# Designing an antibody Fv against an HTH LytTR-type domain-containing protein

The target, an HTH LytTR-type domain-containing protein from Eubacteriales: MGECKLLIKENEGILVCGNSTRVARIRVRDINYISCDNRIITIHTDGFQDSFYGKIGEVYNVLKGYGFEYVNESEIVNIMKIRKMHTNYVVLHEETELICSKTCKHRVRELMWN

The starting Fv, with heavy chain (HC) and light chain (LC) each numbered sequentially: VH: EVQLVESGGGLIQPGGSLRLSCAASGFTFSSYAMSWVRQAPGKGLEWVSVILPDGSTTYADSVKGRFTISRDNSKNTLYLQMSSLRAEDTAVYYCARENNHGFRYWGQGTMVTVSS VL: DIQMTQSPFTLSASVGDRVTITCRASQSISNQLNWYQQKPGKAPKLLIYAANRLQSGVPSRFSGSESGTDFTLTISSLQPEDFATYYCQQDYNDPATFGQGTKVEIK

Here is the predicted structure of the unmutated complex.
Amino acid sequence: MGECKLLIKENEGILVCGNSTRVARIRVRDINYISCDNRIITIHTDGFQDSFYGKIGEVYNVLKGYGFEYVNESEIVNIMKIRKMHTNYVVLHEETELICSKTCKHRVRELMWN
Amino acid sequence: EVQLVESGGGLIQPGGSLRLSCAASGFTFSSYAMSWVRQAPGKGLEWVSVILPDGSTTYADSVKGRFTISRDNSKNTLYLQMSSLRAEDTAVYYCARENNHGFRYWGQGTMVTVSS
Amino acid sequence: DIQMTQSPFTLSASVGDRVTITCRASQSISNQLNWYQQKPGKAPKLLIYAANRLQSGVPSRFSGSESGTDFTLTISSLQPEDFATYYCQQDYNDPATFGQGTKVEIK
């Protein structure tokens, strides 16, 4: 299973991730956050998770224009899914807590106010 | 506690073949992408190849078709099979473990010299 | 492939100087830029990852920053042990390309 290619179908609001053996279509609005662990990207939604080989920077590059931002070096959050922000973490509407690193706080806070 | 130890370097003639090994310990080897990085004498670092846990591989253009990266997860060992060696392949070859960001762990390197 | 253009190639400085090394990526790489230090005869050592995060055990005089595709390593007050060669590296995608290196010489 090689690395997945990523693209956004803008007219449909769909993230497509696939390679020669699989393809997934995930509604961008359903994504809570993305995590990376040793080349494994996991897209987290309320009802399921989808995992594939990839690089978090490529995922960010695809999603950054759709209200996604780093909360730390290994996680990218959908800003619209954040219920509240504390000094060192954010809480999502589905109650997941994500550590918000010092270098990411200003940008996340800025996006939440806008 | 993470250790990477390369071996198998030496002097070889152009056109020859050589296999490098990297013995890994102190971590779950099968879970990590592993890379080779080389450095010609007096020159900079050059990424050579990576192998993912599922066996997928990627190579630098300078070595494609001549080098083969492989792993034996039962022996915690990374390999680099080099063939059709050229003088420009002369370098110290490092084994490195990839984390989420960067190469945090490196071996000591093994020297490959390609000369007539 | 993503090209990493590093400058300067050689830099002479005195102990106590502020040293700045730059690296430019040929395309957007997000914050996926790492800095390494290498001393003669040794393997490289990771200093900075994700553009501006300090690796454990690295002195606070080292820092990293980014602006678009330009990345900077700064040593706020050069120490004798900082004589070394410094490399940037993108790990946005494979191949994970390195800059050509900057040799820092103590004047």

Every structure and every effect on binding described here comes from computation, not experiment.

## 1. HC P53I

Is the HC P53I variant predicted to retain less affinity than the starting design? Yes, it retains less.

In CDR-H2, proline rests against target Y53. Isoleucine keeps that contact and also reaches target I40, so the loss is not obvious from the contacts. Proline's ring restricts the backbone, and the loop may depend on that stiffness. Proline stays.

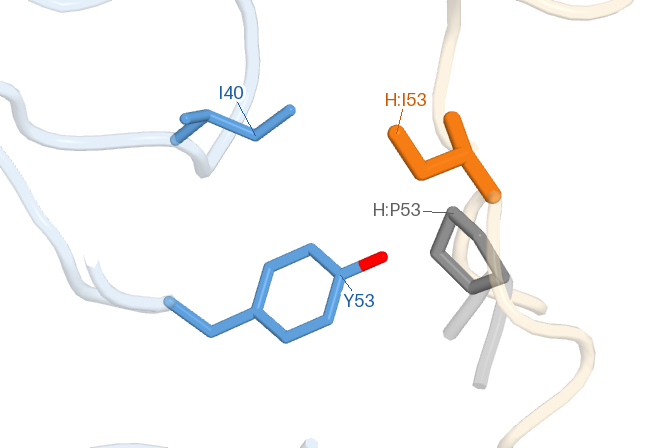
HC P53I beside target I40 and Y53, with the old side chain gray, the new one orange and target residues blue. In every panel, a dashed line is a polar contact in that particular model; the text follows the consensus of the predictions, so the two can differ.

## 2. LC S30K

Should we expect the LC S30K variant to bind worse than the best design so far? Yes, far worse.

This CDR-L1 serine donates or accepts a hydrogen bond with target Y70. With lysine, the model cannot place the antibody reliably. A long, charged side chain may not fit where a small hydroxyl sits, and serine is kept.

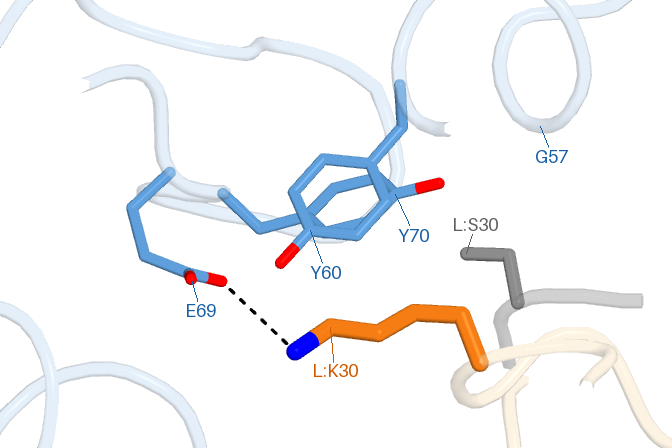
LC S30K with target G57, Y60, E69 and Y70.

## 3. LC Y92G

Does LC Y92G do anything to predicted binding? Yes, it weakens it greatly.

The CDR-L3 tyrosine lies across G57, E58 and N61 on a target helix and hydrogen-bonds to N61. Glycine leaves no dependable binding arrangement, plausibly because it removes the whole side chain and loosens the loop. The replacement is dropped.

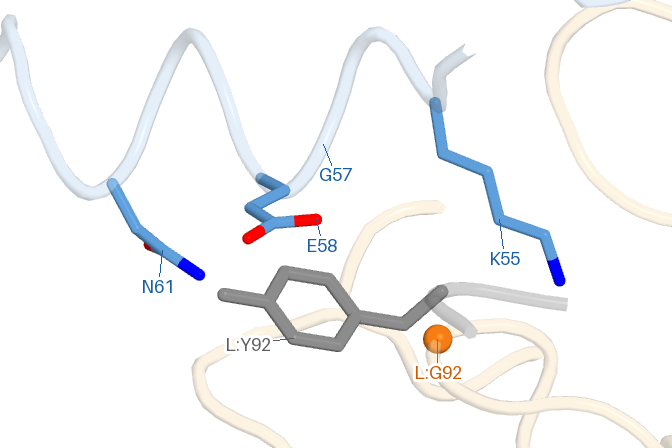
LC Y92G with target K55, G57, E58 and N61.

## 4. LC D94E

Does the LC D94E variant hold less computed affinity than the best design so far? Yes, it holds less.

Either acid at this CDR-L3 position forms a salt bridge with target R39 while sitting near the like charge of target E3. With glutamate, the bridge from HC E98 to target K55 disappears. The extra methylene may unsettle this cluster of charges, so even a conservative replacement can cost something. Aspartate stays.

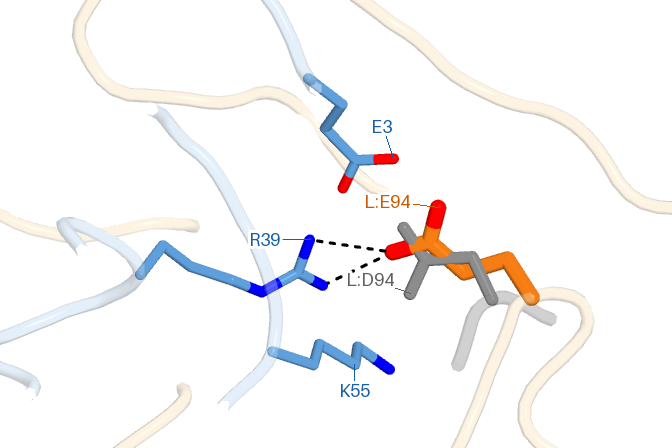
LC D94E with target E3, R39 and K55.

## 5. HC V50Q

Would the HC V50Q variant be expected to bind worse than the best design so far? Yes, by a wide margin.

This CDR-H2 valine only grazes target R39, yet glutamine leaves the modelled complex uncertain. Valine's role may be structural, supporting nearby loops in a way that a longer, polar side chain cannot. It is retained.

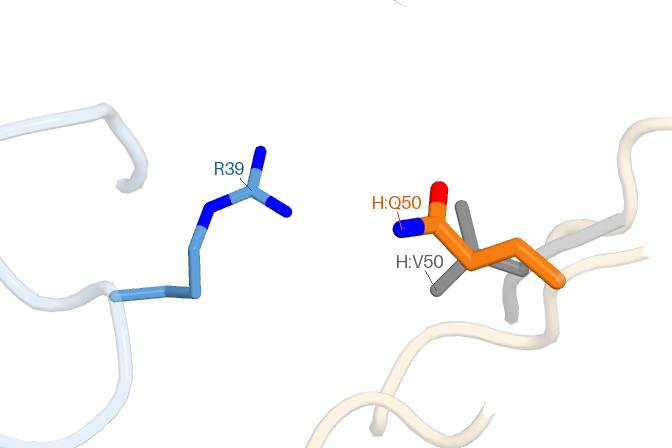
HC V50Q beside target R39.

## 6. LC S30Q

Does LC S30Q change modelled binding at all? Yes, it weakens it sharply.

Glutamine could in principle replace serine's hydrogen bond to target Y70, but no trustworthy pose emerges. Since neutral glutamine fares as poorly as lysine, size is a likelier problem than charge. Serine stays.

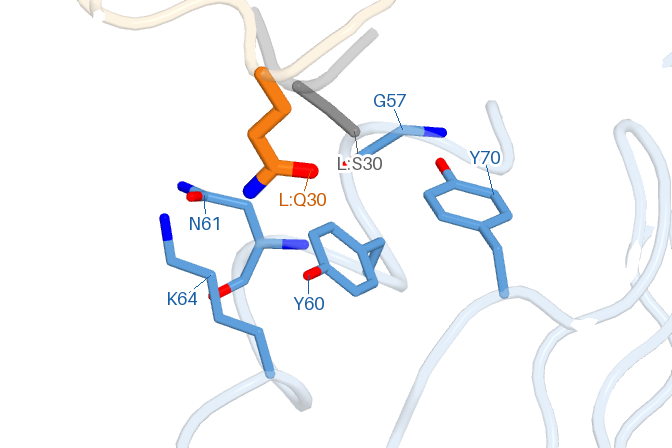
LC S30Q laid onto the earlier design's pose, with target G57, Y60, N61, K64 and Y70.

## 7. LC Y92N

Is the LC Y92N variant predicted to keep less affinity than the best design so far? Yes, it keeps less.

Asparagine only brushes target K55, G57 and E58, and does not reproduce tyrosine's hydrogen bond to N61. Elsewhere, HC D54 loses its bond to the backbone of target M1, while LC D94 is no longer close to target E3. A short, polar side chain seems to cover the helix poorly, and it is not adopted.

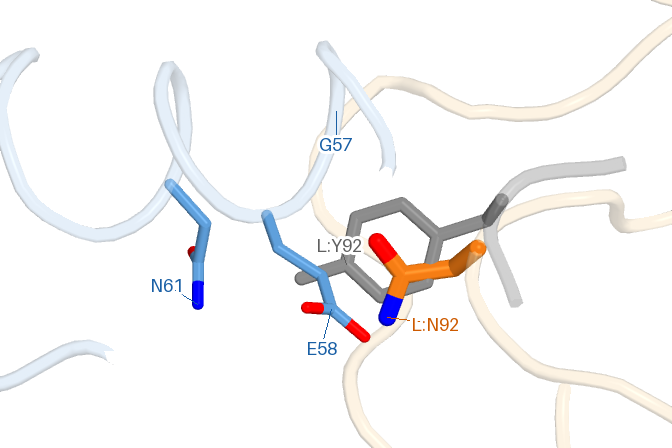
LC Y92N with target G57, E58 and N61.

## 8. LC N52T

Should the LC N52T variant bind worse than the best design so far, by prediction? No, about the same.

The CDR-L2 asparagine rests on target T103, whereas threonine makes no lasting contact with the target. That contact therefore appears to contribute little. With nothing gained, asparagine remains.

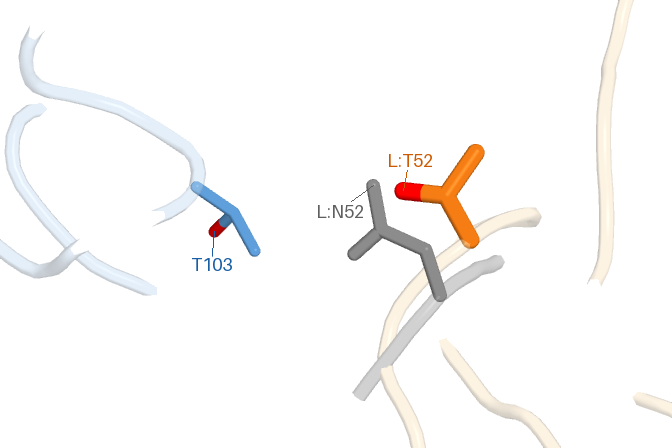
LC N52T beside target T103.

## 9. LC Y92R

Does LC Y92R have any effect on computed binding? Not really, it is about neutral.

Arginine trades tyrosine's contacts for a salt bridge with target E58. New hydrogen bonds join the HC A33 backbone to target N38 and LC S30 to target N61, and HC H101 meets target I56. Meanwhile, HC D54, E98 and N100 lose their links to target M1, K55 and C36, respectively. Gains and losses seem to cancel, and tyrosine stays.

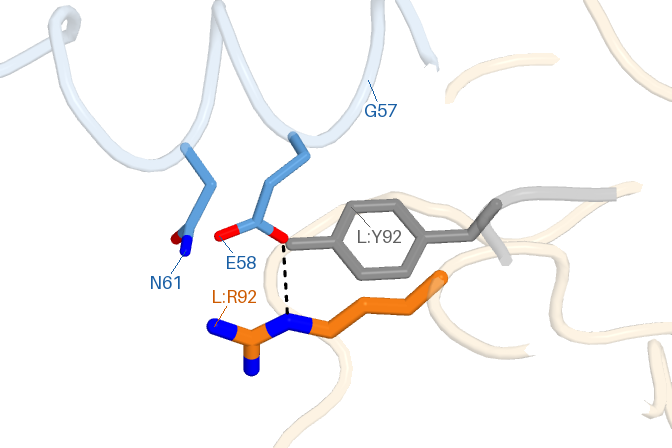
LC Y92R with target G57, E58 and N61.

## 10. LC Y92V

Does the LC Y92V variant retain less predicted affinity than the best design so far? No, it retains about as much.

Valine keeps only the packing against target E58. LC D91 swaps its backbone hydrogen bond to target K55 for a salt bridge, and LC S30 touches target K64. Tyrosine, arginine and valine all engage E58, while glycine and asparagine do not do so firmly, which suggests that this contact matters more than an aromatic ring. The starting design remains the best so far.

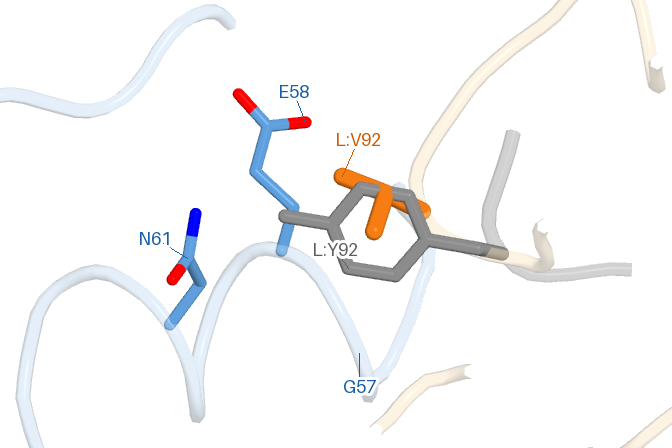
LC Y92V with target G57, E58 and N61.

## 11. LC Y49D

Should we expect the LC Y49D variant to bind worse than the best design so far? No, it is predicted to bind far better.

The framework tyrosine lies against target E73, but aspartate has no stable target contact. LC S30 now packs against target Y60, while the HC D54 bond to target M1 and the HC E98 bridge to target K55 are lost. These changes do not readily explain so large a gain. Removing a bulky ring may let the antibody settle more comfortably. LC Y49D is carried forward.

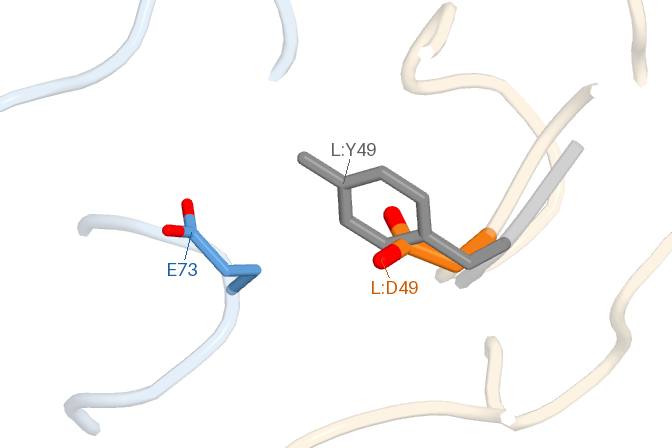
LC Y49D beside target E73.

## 12. HC V50L

Does HC V50L alter predicted binding, now that LC Y49D is in place? Yes, it weakens it.

Leucine, like valine, makes only glancing contact with target R39, so the interface offers no explanation. Together with glutamine, it suggests that this position prefers a compact side chain, with extra length costly even when nonpolar. Valine stays.

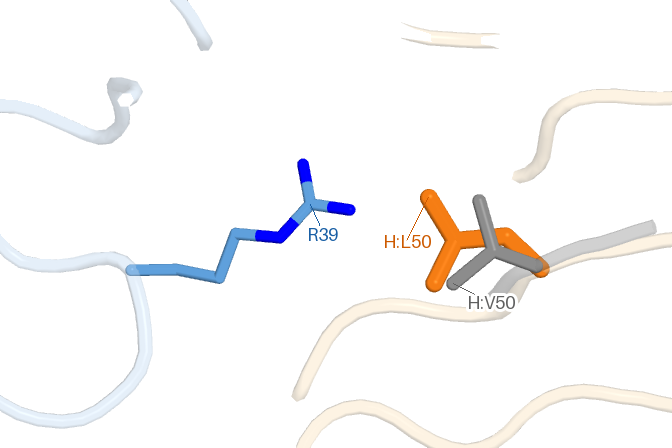
HC V50L beside target R39.

## 13. LC A50T

Is the LC A50T variant computed to hold less affinity than the best design so far? No, it holds more.

In the current design, this CDR-L2 alanine packs against target E73. Threonine hardly touches that residue, but a hydrogen bond appears between LC S28 and target N61. The benefit may be indirect, with the branched side chain nudging CDR-L1 toward the target helix. LC A50T joins LC Y49D in the best design so far.

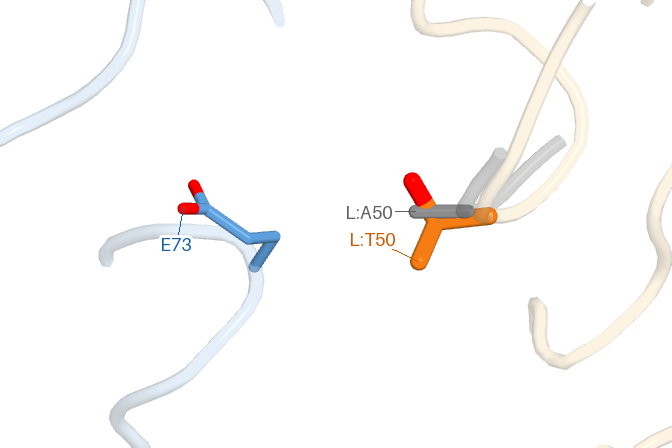
LC A50T beside target E73.

## 14. HC P53F

Would the HC P53F variant be expected to bind worse than the best design so far? Yes, worse.

Phenylalanine spreads over target N38, R39, I40 and Y53, where proline meets only Y53. Across the interface, however, LC S28 loses its bond to target N61, LC S30 leaves target Y60, and LC D94 is no longer near target E3. As with isoleucine, more local contact does not help, perhaps because a bulkier, less constrained loop shifts the fit. Proline is kept.

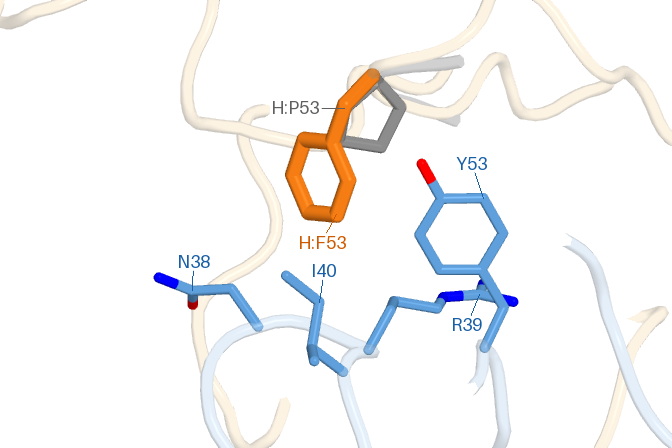
HC P53F with target N38, R39, I40 and Y53.

## 15. LC N31I

Does LC N31I do anything to modelled binding? Yes, it weakens it severely.

By now, this CDR-L1 asparagine both packs against target Y70 and hydrogen-bonds to it. Isoleucine preserves only the packing, and the contacts of LC S28 with target N61 and LC S30 with target Y60 also vanish. HC N100 gains a bond to target S74 and LC T50 presses on target E73, but these evidently do not compensate. The amide probably helps anchor the whole loop, and it stays.

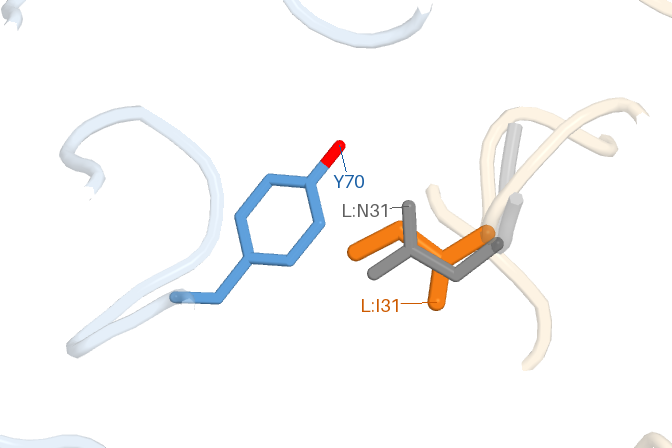
LC N31I beside target Y70.

## What the predictions favor

The best design overall carries LC Y49D and LC A50T, and is predicted to bind far better than the start, with a confidently modelled interface.

Its sequence: VH: EVQLVESGGGLIQPGGSLRLSCAASGFTFSSYAMSWVRQAPGKGLEWVSVILPDGSTTYADSVKGRFTISRDNSKNTLYLQMSSLRAEDTAVYYCARENNHGFRYWGQGTMVTVSS VL: DIQMTQSPFTLSASVGDRVTITCRASQSISNQLNWYQQKPGKAPKLLIDTANRLQSGVPSRFSGSESGTDFTLTISSLQPEDFATYYCQQDYNDPATFGQGTKVEIK

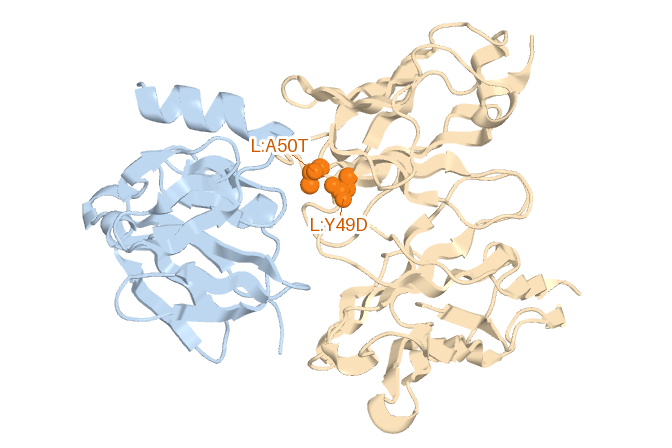
The final complex, with the target pale blue, the binder pale orange and side chains that differ from the start as orange spheres.

Around target Y60, N61 and Y70, the predictions favor small polar side chains in CDR-L1: serine at LC 28 and 30, and asparagine at LC 31. LC 92 needs a side chain that engages target E58, with tyrosine, arginine and valine performing similarly.

Target R39 pairs with the acids HC E98 and LC D94, where aspartate is preferred to glutamate. In CDR-H2, the models favor compact HC V50 and rigid HC P53, the latter against target Y53. HC N100 and H101 bond to the target backbone at C36, N38 and E73, and LC R53 forms a salt bridge with E73, though these positions were not varied. Near E73, aspartate at LC 49 and threonine at LC 50 are favored despite little direct contact.

The predictions argue against long side chains at LC 30 or HC 50, isoleucine at LC 31, glycine or asparagine at LC 92, and added hydrophobic bulk at HC 53. On this target, they favor preserving the fit of the loops over enlarging any single contact.